# Designing a minibinder against a DUF4440 domain-containing protein

The target is a DUF4440 domain-containing protein from an Acidobacteriota bacterium.

Target sequence: MNEEQTSNHLFFAFITVFAQGQVSSDSSSIEGKVLALENAWGQTEKVSDSKALHDLLDDSLIYIRYDGSLWDKTQYLTSLKDTSSRVDQAINENMNAHVFNDAVLVTGIYRIKGVEKAKPYSRRERFIDTWVRRGNTWICVATQVTLMPSR

Starting binder sequence: MEQESFDELVDEKIRSIRRAVADLRDFMTGGSPAEYERDRRILKLFLASQVDFLQEMADDLSSEEIDRLNELLDFIREAEDEIDDEAERRLG

Computed backbone of the complex, before any changes:
Amino acid sequence: MNEEQTSNHLFFAFITVFAQGQVSSDSSSIEGKVLALENAWGQTEKVSDSKALHDLLDDSLIYIRYDGSLWDKTQYLTSLKDTSSRVDQAINENMNAHVFNDAVLVTGIYRIKGVEKAKPYSRRERFIDTWVRRGNTWICVATQVTLMPSR
Amino acid sequence: MEQESFDELVDEKIRSIRRAVADLRDFMTGGSPAEYERDRRILKLFLASQVDFLQEMADDLSSEEIDRLNELLDFIREAEDEIDDEAERRLG
């Protein structure tokens, strides 16, 4: 990949990621809101805001983790209180939302890296999240992630 | 492609963020104080995520593109200030 080709490729890739990883102007109001909630969710992990995470998740949350373990909401919130780790990056890419009346399914790729017990880590997770309408907002009832292969 | 294409994406992102802020303000007039504070906190987390995303992009941008990115970051900071000012008026 030469400099000229790399620059053009990177620029188009940024345009695509920028449009897919951010609130889209061409989406319905519902899609825009739910994608914003997904990005807020990633930030709760970066800054360890368990109170905000609590408010995004239904009490009956089903969470299938990248290693196949099954967590409930309490287990997930407790994990955010672990002070032995630091998240340095938490970014969603290639998000797509599909609205089904009072439910929205979102897929995307979550890039997370940081330090855990003094060891750096980096992984990419493909996710699918199920959001349901709750009053004038949306709350996540299920999230499942699959660890993406190393590049 | 083209500075004009990047400028259009920045303008569209500004409109999207403005819509998100407006939507929160509409919810906040119709909800309880607890719902208002929850939604305000979530919106600020969303805005912080956008700052982080944009700052990661900056490593690969030209100086002209960085100027446009800084305009978007300034807009986000203004939105954060508006949210804080509104909270003070409602809680004061």

All structures and binding outcomes here are computer predictions, not measurements.

## 1. Val10Ala + Glu56Lys

Problem: Binder Val10, in helix 1, has no steady target contact. Glu56, in helix 2, hydrogen-bonds to target Gln89, rests against Ile91 and forms a salt bridge with Arg111. What happens when Val10 shrinks and the charge at 56 reverses?

Solution: The design ranks about the same, so the starting binder remains the parent sequence. The pose shifts, Lys56 keeps only target Ile91, and binder Phe53 loses its hold on that residue. The contacts do not explain why these losses are tolerated.

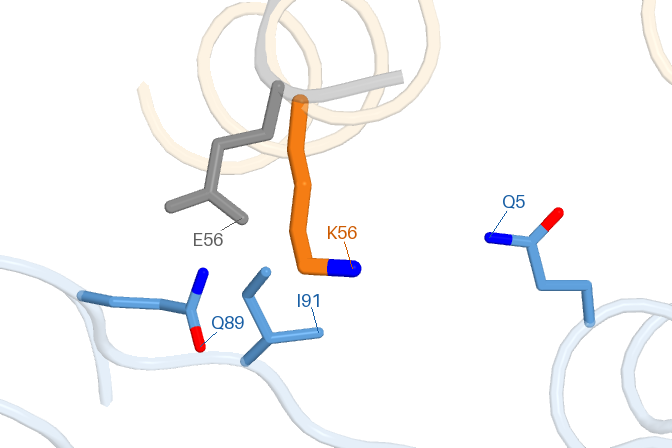
Glu56Lys near target Gln89 and Ile91, with the old side chain gray, the new one orange and target residues blue. The close-ups each come from a single predicted structure, whose polar contacts are dashed; the text follows the consensus of the predictions, so the two can differ.

## 2. Leu9Met + Ser16Ile + Phe27Trp + Glu56Asp

Problem: In binder helix 1, Leu9 touches target Ile15 and Phe18, Ser16 has no steady partner, and Phe27 meets target Lys33 and Asn136. How do these mutations fare alongside a shorter acid facing target Gln89, Ile91 and Arg111?

Solution: This design ranks better and becomes the parent sequence. Asp56 keeps all of the glutamate's interactions in a shifted pose. Met9, Ile16 and Trp27 make no steady contacts, and binder Asp52 loses its hydrogen bond to target Gln43. The shorter acid may fit better, but no single mutation can be credited.

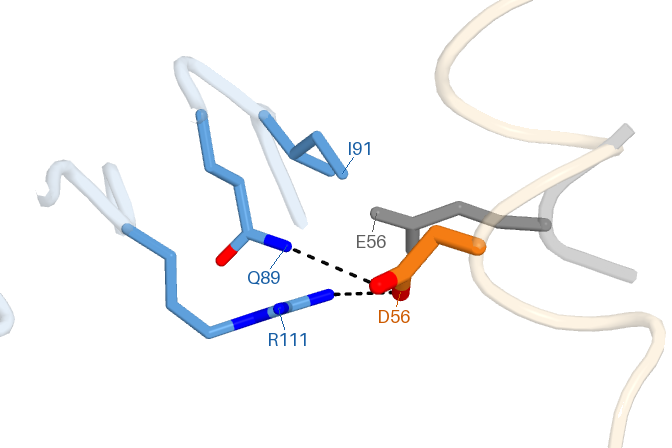
Glu56Asp with target Gln89, Ile91 and Arg111.

## 3. Phe46Gln + Ser49Arg

Problem: In binder helix 2, Phe46 lies against target Ala36 and Asn39, and Ser49 against Asn39 and Gln43. Do long polar side chains suit this target helix?

Solution: The pair ranks far worse and is dropped. No reliable pose emerges, so any reason is tentative: glutamine gives up a broad nonpolar face, and arginine may crowd the space serine occupies.

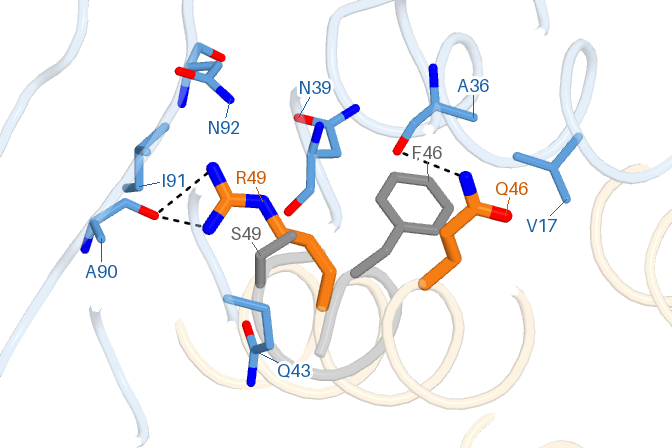
Phe46Gln + Ser49Arg near target Ala36, Asn39, Gln43 and Ile91.

## 4. Arg15Ser + Ser32Thr

Problem: Binder Arg15, in helix 1, only grazes target Gln20, while the loop residue Ser32 has no steady partner. Does changing them matter?

Solution: The ranking is essentially unchanged, and the parent sequence stays. Neither new residue holds a target contact, suggesting that both positions contribute little here.

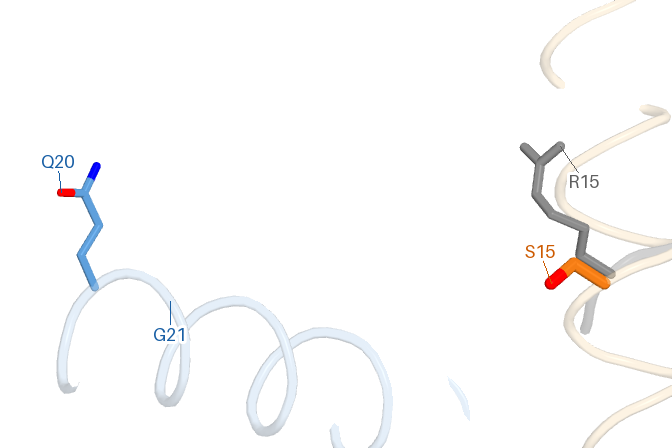
Arg15Ser near target Gln20 and Gly21.

## 5. Arg15Tyr + Arg18Lys

Problem: Binder Arg15 brushes target Gln20, and nearby Arg18 makes no lasting contact. What do an aromatic ring and a different basic side chain do here?

Solution: The design ranks level with the parent sequence and is not kept. Although the pose shifts, neither residue engages the target, which probably explains the indifference.

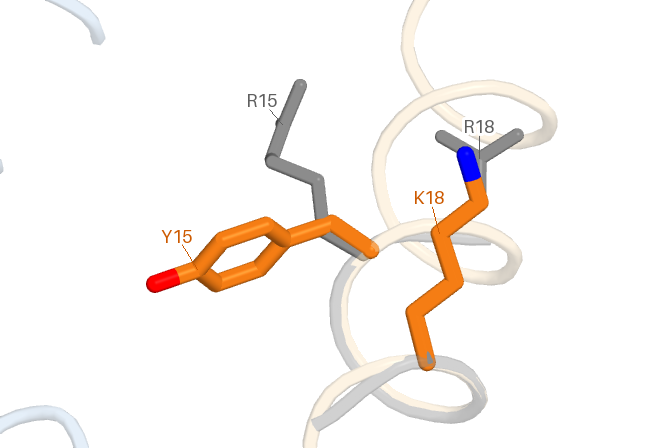
Arg15Tyr + Arg18Lys, with no target residue close enough to draw.

## 6. Ala22Glu + Leu45Tyr

Problem: Binder Ala22, in helix 1, has no steady target contact. Leu45, in helix 2, sits against target Ala40 and Gln43. How do larger side chains fare?

Solution: They rank far worse, and both are discarded. Tyr45 keeps leucine's partners, reaches target Thr44 and Val47, and hydrogen-bonds to Asp49, while Glu22 engages nothing. The pose shifts, so the ring may be displacing the helix despite its added contacts, though Glu22 could also be responsible.

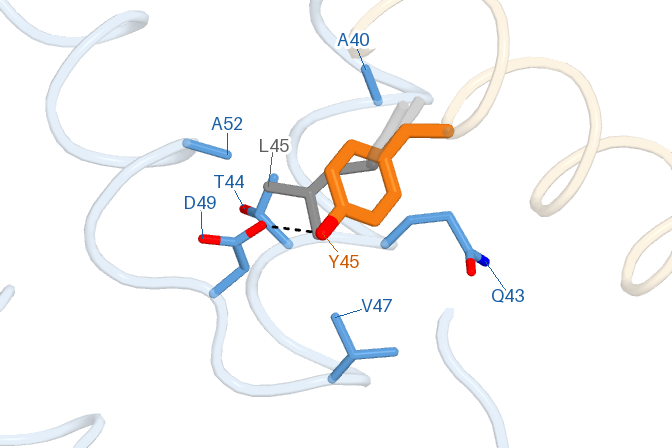
Leu45Tyr with target Ala40, Gln43, Thr44, Val47 and Asp49.

## 7. Arg19Trp + Leu45Ile + Asp52Ile + Asp56Glu

Problem: Binder Arg19 touches target Ser29, and Leu45 touches Ala40 and Gln43. Binder Asp52 and Asp56 form salt bridges with target Lys46 and Arg111, respectively. What follows from changing them together?

Solution: The design ranks far worse, has no dependable pose and is set aside. Isoleucine at 52 cannot pair with a lysine, which is one plausible cost, but the mutations' effects cannot be separated.

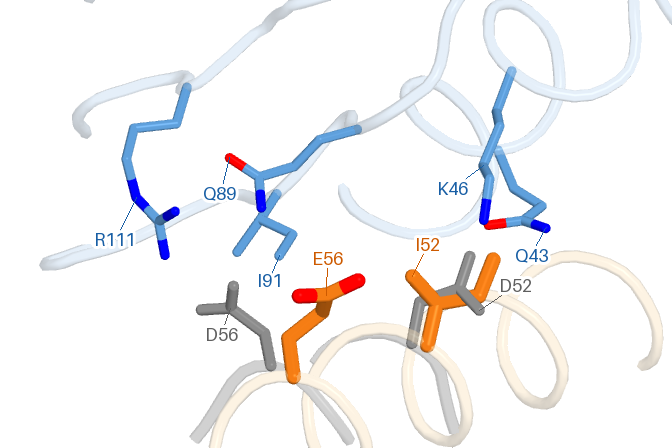
Asp52Ile + Asp56Glu laid onto the parent sequence's pose, near target Gln43, Lys46, Gln89, Ile91 and Arg111.

## 8. Phe46Ile + Phe53Tyr

Problem: Binder Phe46 covers target Ala36 and Asn39, while Phe53, further along helix 2, leans on target Ile91. Can related side chains stand in?

Solution: This pair ranks worse, leaving the parent sequence in place. In a different pose, Ile46 meets target Phe18 and Ala36 but not Asn39, and Tyr53 only skims Ile91. The phenylalanines probably match these surfaces more closely.

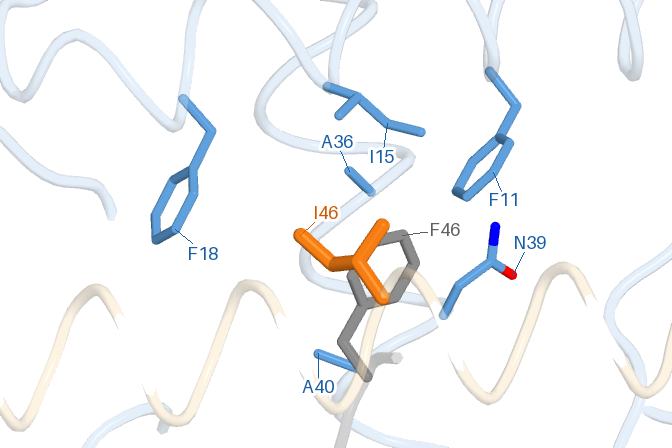
Phe46Ile near target Phe18, Ala36, Asn39 and Ala40.

## 9. Phe46Ile + Asp52Glu

Problem: Binder Phe46 contacts target Ala36 and Asn39, and Asp52 pairs with target Lys46. What if isoleucine at 46 comes with a longer acid at 52?

Solution: The result ranks worse and is not carried forward. Glu52 keeps the salt bridge, touches target Gln89 and Ile91, and hydrogen-bonds to Gln43 and the Ala90 backbone. However, Ile46 retains only Ala36, and binder Ile42 loses target Leu56 as the pose shifts. Lost nonpolar packing may outweigh the polar gains.

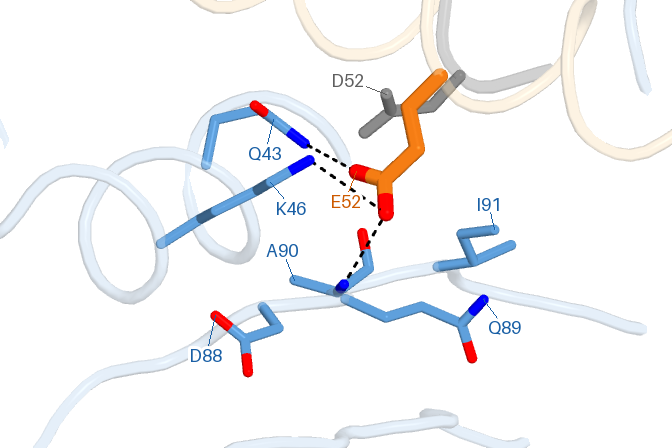
Asp52Glu with target Gln43, Lys46, Gln89, Ala90 and Ile91.

## 10. Arg18Tyr + Ala22Ser + Arg41Tyr + Gln50Asn

Problem: Binder Arg18 and Ala22 lack steady partners. In helix 2, Arg41 forms a salt bridge with target Asp49 and touches Lys51, while Gln50 grazes target Asn39. How does this combination rank?

Solution: It ranks far worse and is rejected. Tyr41 hydrogen-bonds to target Asp49 and touches Ala52, Tyr18 reaches target Ile15 and Phe18, and Ser22 and Asn50 engage nothing. The bulky rings may drive the accompanying pose shift, but the cause is not isolated.

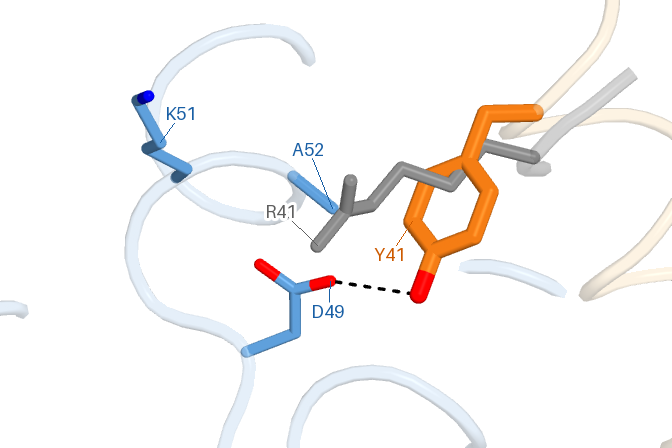
Arg41Tyr with target Asp49, Lys51 and Ala52.

## 11. Ala48Tyr + Ser49Tyr

Problem: Binder Ala48 and Ser49, in helix 2, both touch target Gln43, and Ser49 also meets Asn39. What do tyrosines do here?

Solution: They rank far worse and are not retained. With no trustworthy pose to inspect, crowding is only an inference: small side chains let helices approach closely, and rings could hold them apart.

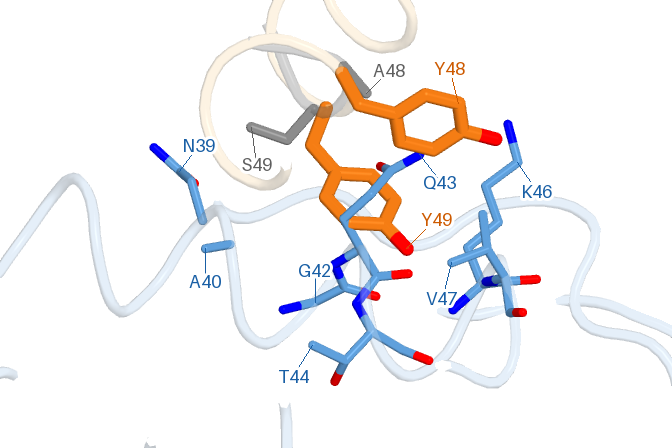
Ala48Tyr + Ser49Tyr laid onto the parent sequence's pose, near target Asn39, Gln43 and Val47.

## 12. Phe46Gln + Ser49His

Problem: Binder Phe46 and Ser49 span target Ala36, Asn39 and Gln43. How does glutamine at 46 fare with histidine at 49?

Solution: The parent sequence stays, as this design ranks far worse. In a different pose, His49 still touches target Asn39 and Gln43, but Gln46 hardly reaches Ala36 and Ala40. Losing the phenyl ring and enlarging position 49 may both contribute.

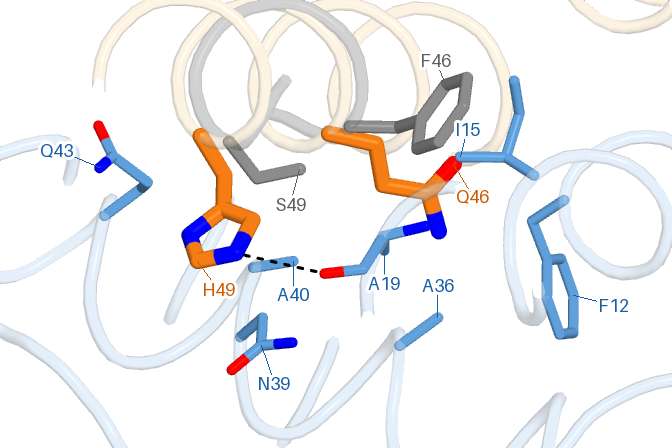
Phe46Gln + Ser49His near target Ala36, Asn39, Ala40 and Gln43.

## 13. Arg15Gly + Asp56Asn

Problem: Binder Arg15 grazes target Gln20, and Asp56 engages target Gln89, Ile91 and Arg111. What happens with glycine at 15 and a neutral amide at 56?

Solution: The design ranks worse and is dropped. The pose shifts, Gly15 has no partner, and Asn56 keeps only Ile91. Losing the salt bridge may matter, although design 1 tolerates that loss in the starting binder. Glycine could also loosen helix 1.

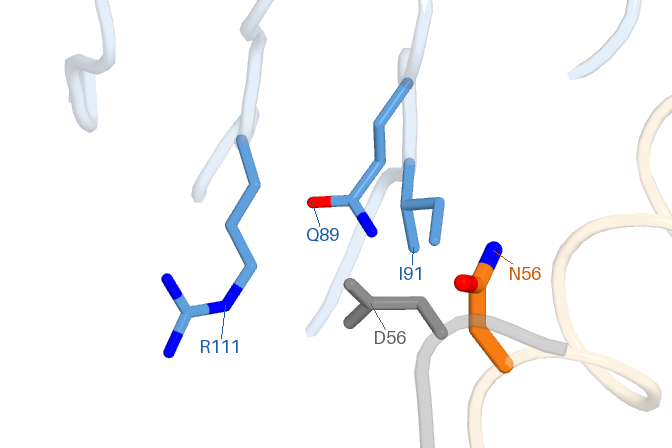
Asp56Asn near target Gln89, Ile91 and Arg111.

## 14. Ile42Lys + Asp56Ala

Problem: Binder Ile42, in helix 2, rests on target Leu56, while binder Asp56 meets target Gln89, Ile91 and Arg111. What comes of adding a charge at 42 and removing one at 56?

Solution: The combination ranks far worse and is discarded. In a shifted pose, Lys42 touches target Leu37 and Leu56 and hydrogen-bonds to Thr137, while Ala56 scarcely reaches Gln89 and Ile91. Placing a charge among leucines and vacating position 56 could each be costly.

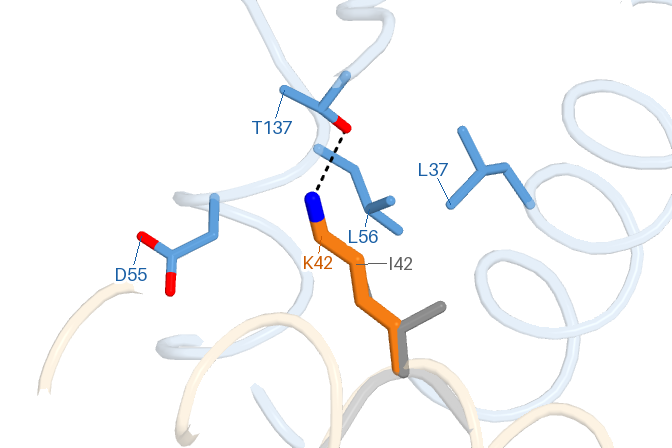
Ile42Lys with target Leu37, Asp55, Leu56 and Thr137.

## 15. Gly30Lys + Arg41Asn

Problem: Binder Gly30, in helix 1, has no steady partner. Arg41 pairs with target Asp49 and touches Lys51. What is the effect of lysine at 30 and asparagine at 41?

Solution: The ranking holds about steady, so the parent sequence is unchanged. Lys30 finds no partner, Asn41 hydrogen-bonds to target Asp49, and binder Arg19 gains a hydrogen bond to target Ser29 as the pose shifts. The salt bridge at 41 appears replaceable.

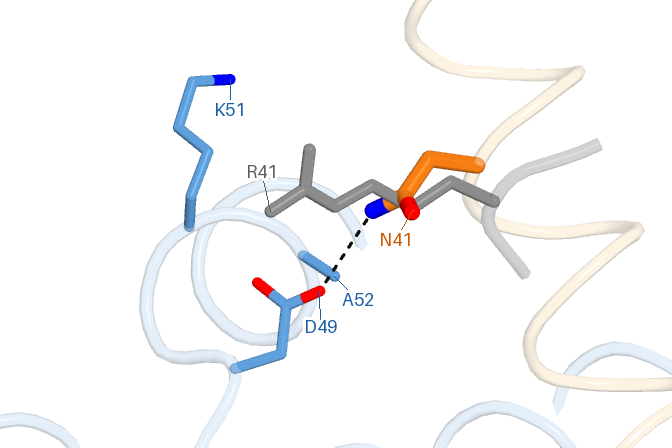
Arg41Asn near target Asp49, Lys51 and Ala52.

## 16. Asp39Glu + Leu69Ser

Problem: Neither binder Asp39, in helix 2, nor Leu69, in helix 3, steadily touches the target. Does changing them make a difference?

Solution: The design ranks better, and both mutations enter the parent sequence. Glu39 forms a salt bridge with target Lys33, while Ser69 makes no steady contact. Glutamate's extra carbon probably brings the charge within reach, though neither mutation is tested alone.

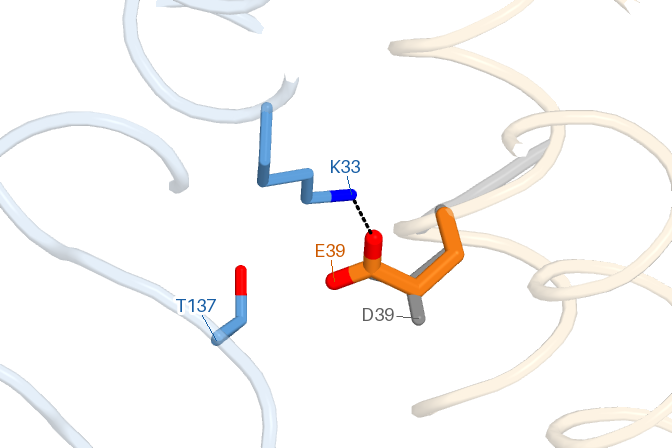
Asp39Glu with target Lys33 and Thr137.

## 17. Arg19Leu + Ala20Val

Problem: In binder helix 1, Arg19 now only brushes target Ser29, and Ala20 has no steady partner. How do branched nonpolar side chains fare?

Solution: Together they rank better, giving a new parent sequence. Leu19 settles against target Ser29 and Gly32, and Val20 against Lys33. Binder Arg15 gains hydrogen bonding to target Ser28, and binder Asp23 a salt bridge with Lys33. The pair likely seats helix 1 more snugly, since glycine leaves room and lysine offers a nonpolar stem.

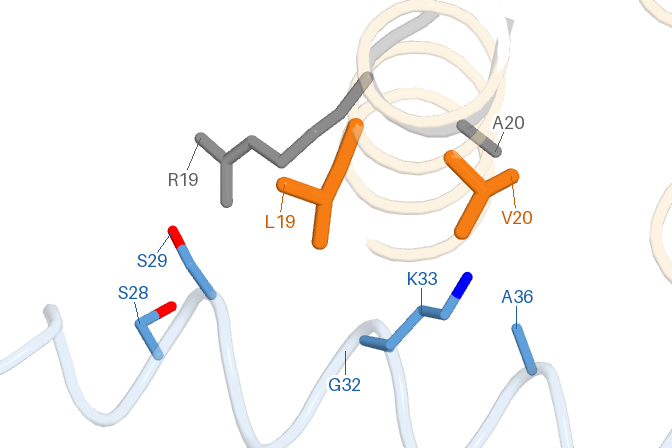
Arg19Leu + Ala20Val with target Ser28, Ser29, Gly32 and Lys33.

## 18. Leu19Phe + Arg38Met + Phe46Asn + Ser49Tyr

Problem: Binder Leu19 touches target Ser29 and Gly32, Arg38 touches Asp55, Phe46 covers Ala36 and Asn39, and Ser49 meets Asn39 and Gln43. What happens when all are replaced?

Solution: The design ranks far worse and is not adopted. Asn46 and Tyr49 hydrogen-bond to the target backbone at Ala36 and Asn92, respectively. But the pose shifts, Phe19 and Met38 have no steady partners, and helix 1 loses target Ser28, Gly32 and its Val20 contact with Lys33. The new bonds apparently cannot offset the disrupted packing.

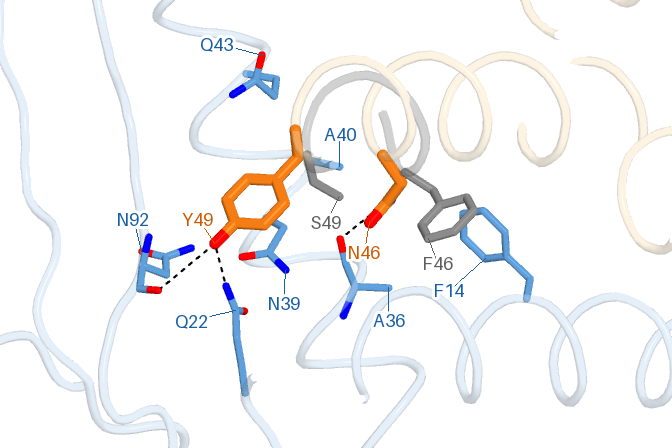
Phe46Asn + Ser49Tyr near target Ala36, Asn39, Gln43 and Asn92.

## What the predictions favor

Design 17 is the best overall, ranking far better than the start with a confidently predicted interface. It carries Leu9Met + Ser16Ile + Arg19Leu + Ala20Val + Phe27Trp + Asp39Glu + Glu56Asp + Leu69Ser.

Final binder sequence: MEQESFDEMVDEKIRIIRLVVADLRDWMTGGSPAEYERERRILKLFLASQVDFLQDMADDLSSEEIDRSNELLDFIREAEDEIDDEAERRLG

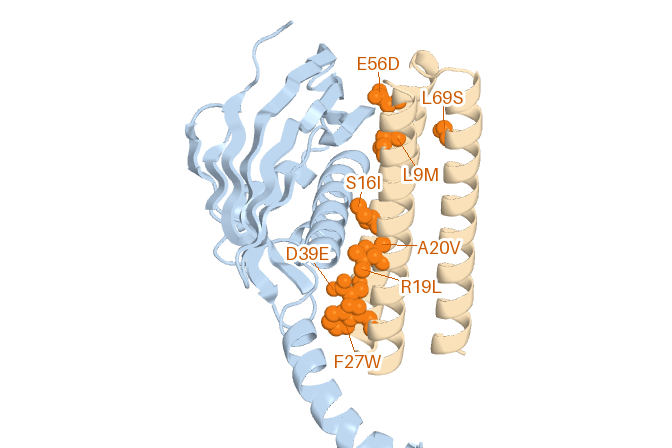
The final complex, with the target pale blue, the binder pale orange and side chains that differ from the start as orange spheres.

Binder helix 2 carries most of the modelled interface. The predictions favor nonpolar Ile42, Leu45, Phe46 and Phe53 against target Leu56, Ala40, Ala36 and Ile91, respectively, with small Ala48 and Ser49 beside target Gln43. They also favor acids facing the target's basic residues: binder Asp23 and Glu39 at Lys33, Asp52 at Lys46, and Asp56 at Arg111. Binder position 41 accepts arginine or asparagine opposite target Asp49. In helix 1, aliphatic Ile16, Leu19 and Val20 suit target Ser29, Gly32 and Lys33.

The predictions argue against replacing binder Phe46, enlarging Ser49, or putting aromatic rings at 19, 41, 45 or 48, although these mutations are only tested in combinations. Extra contacts that come with a displaced pose often rank worse, so this target appears to want a close fit along helix 2, supported by well-placed acids and compact nonpolar side chains on helix 1.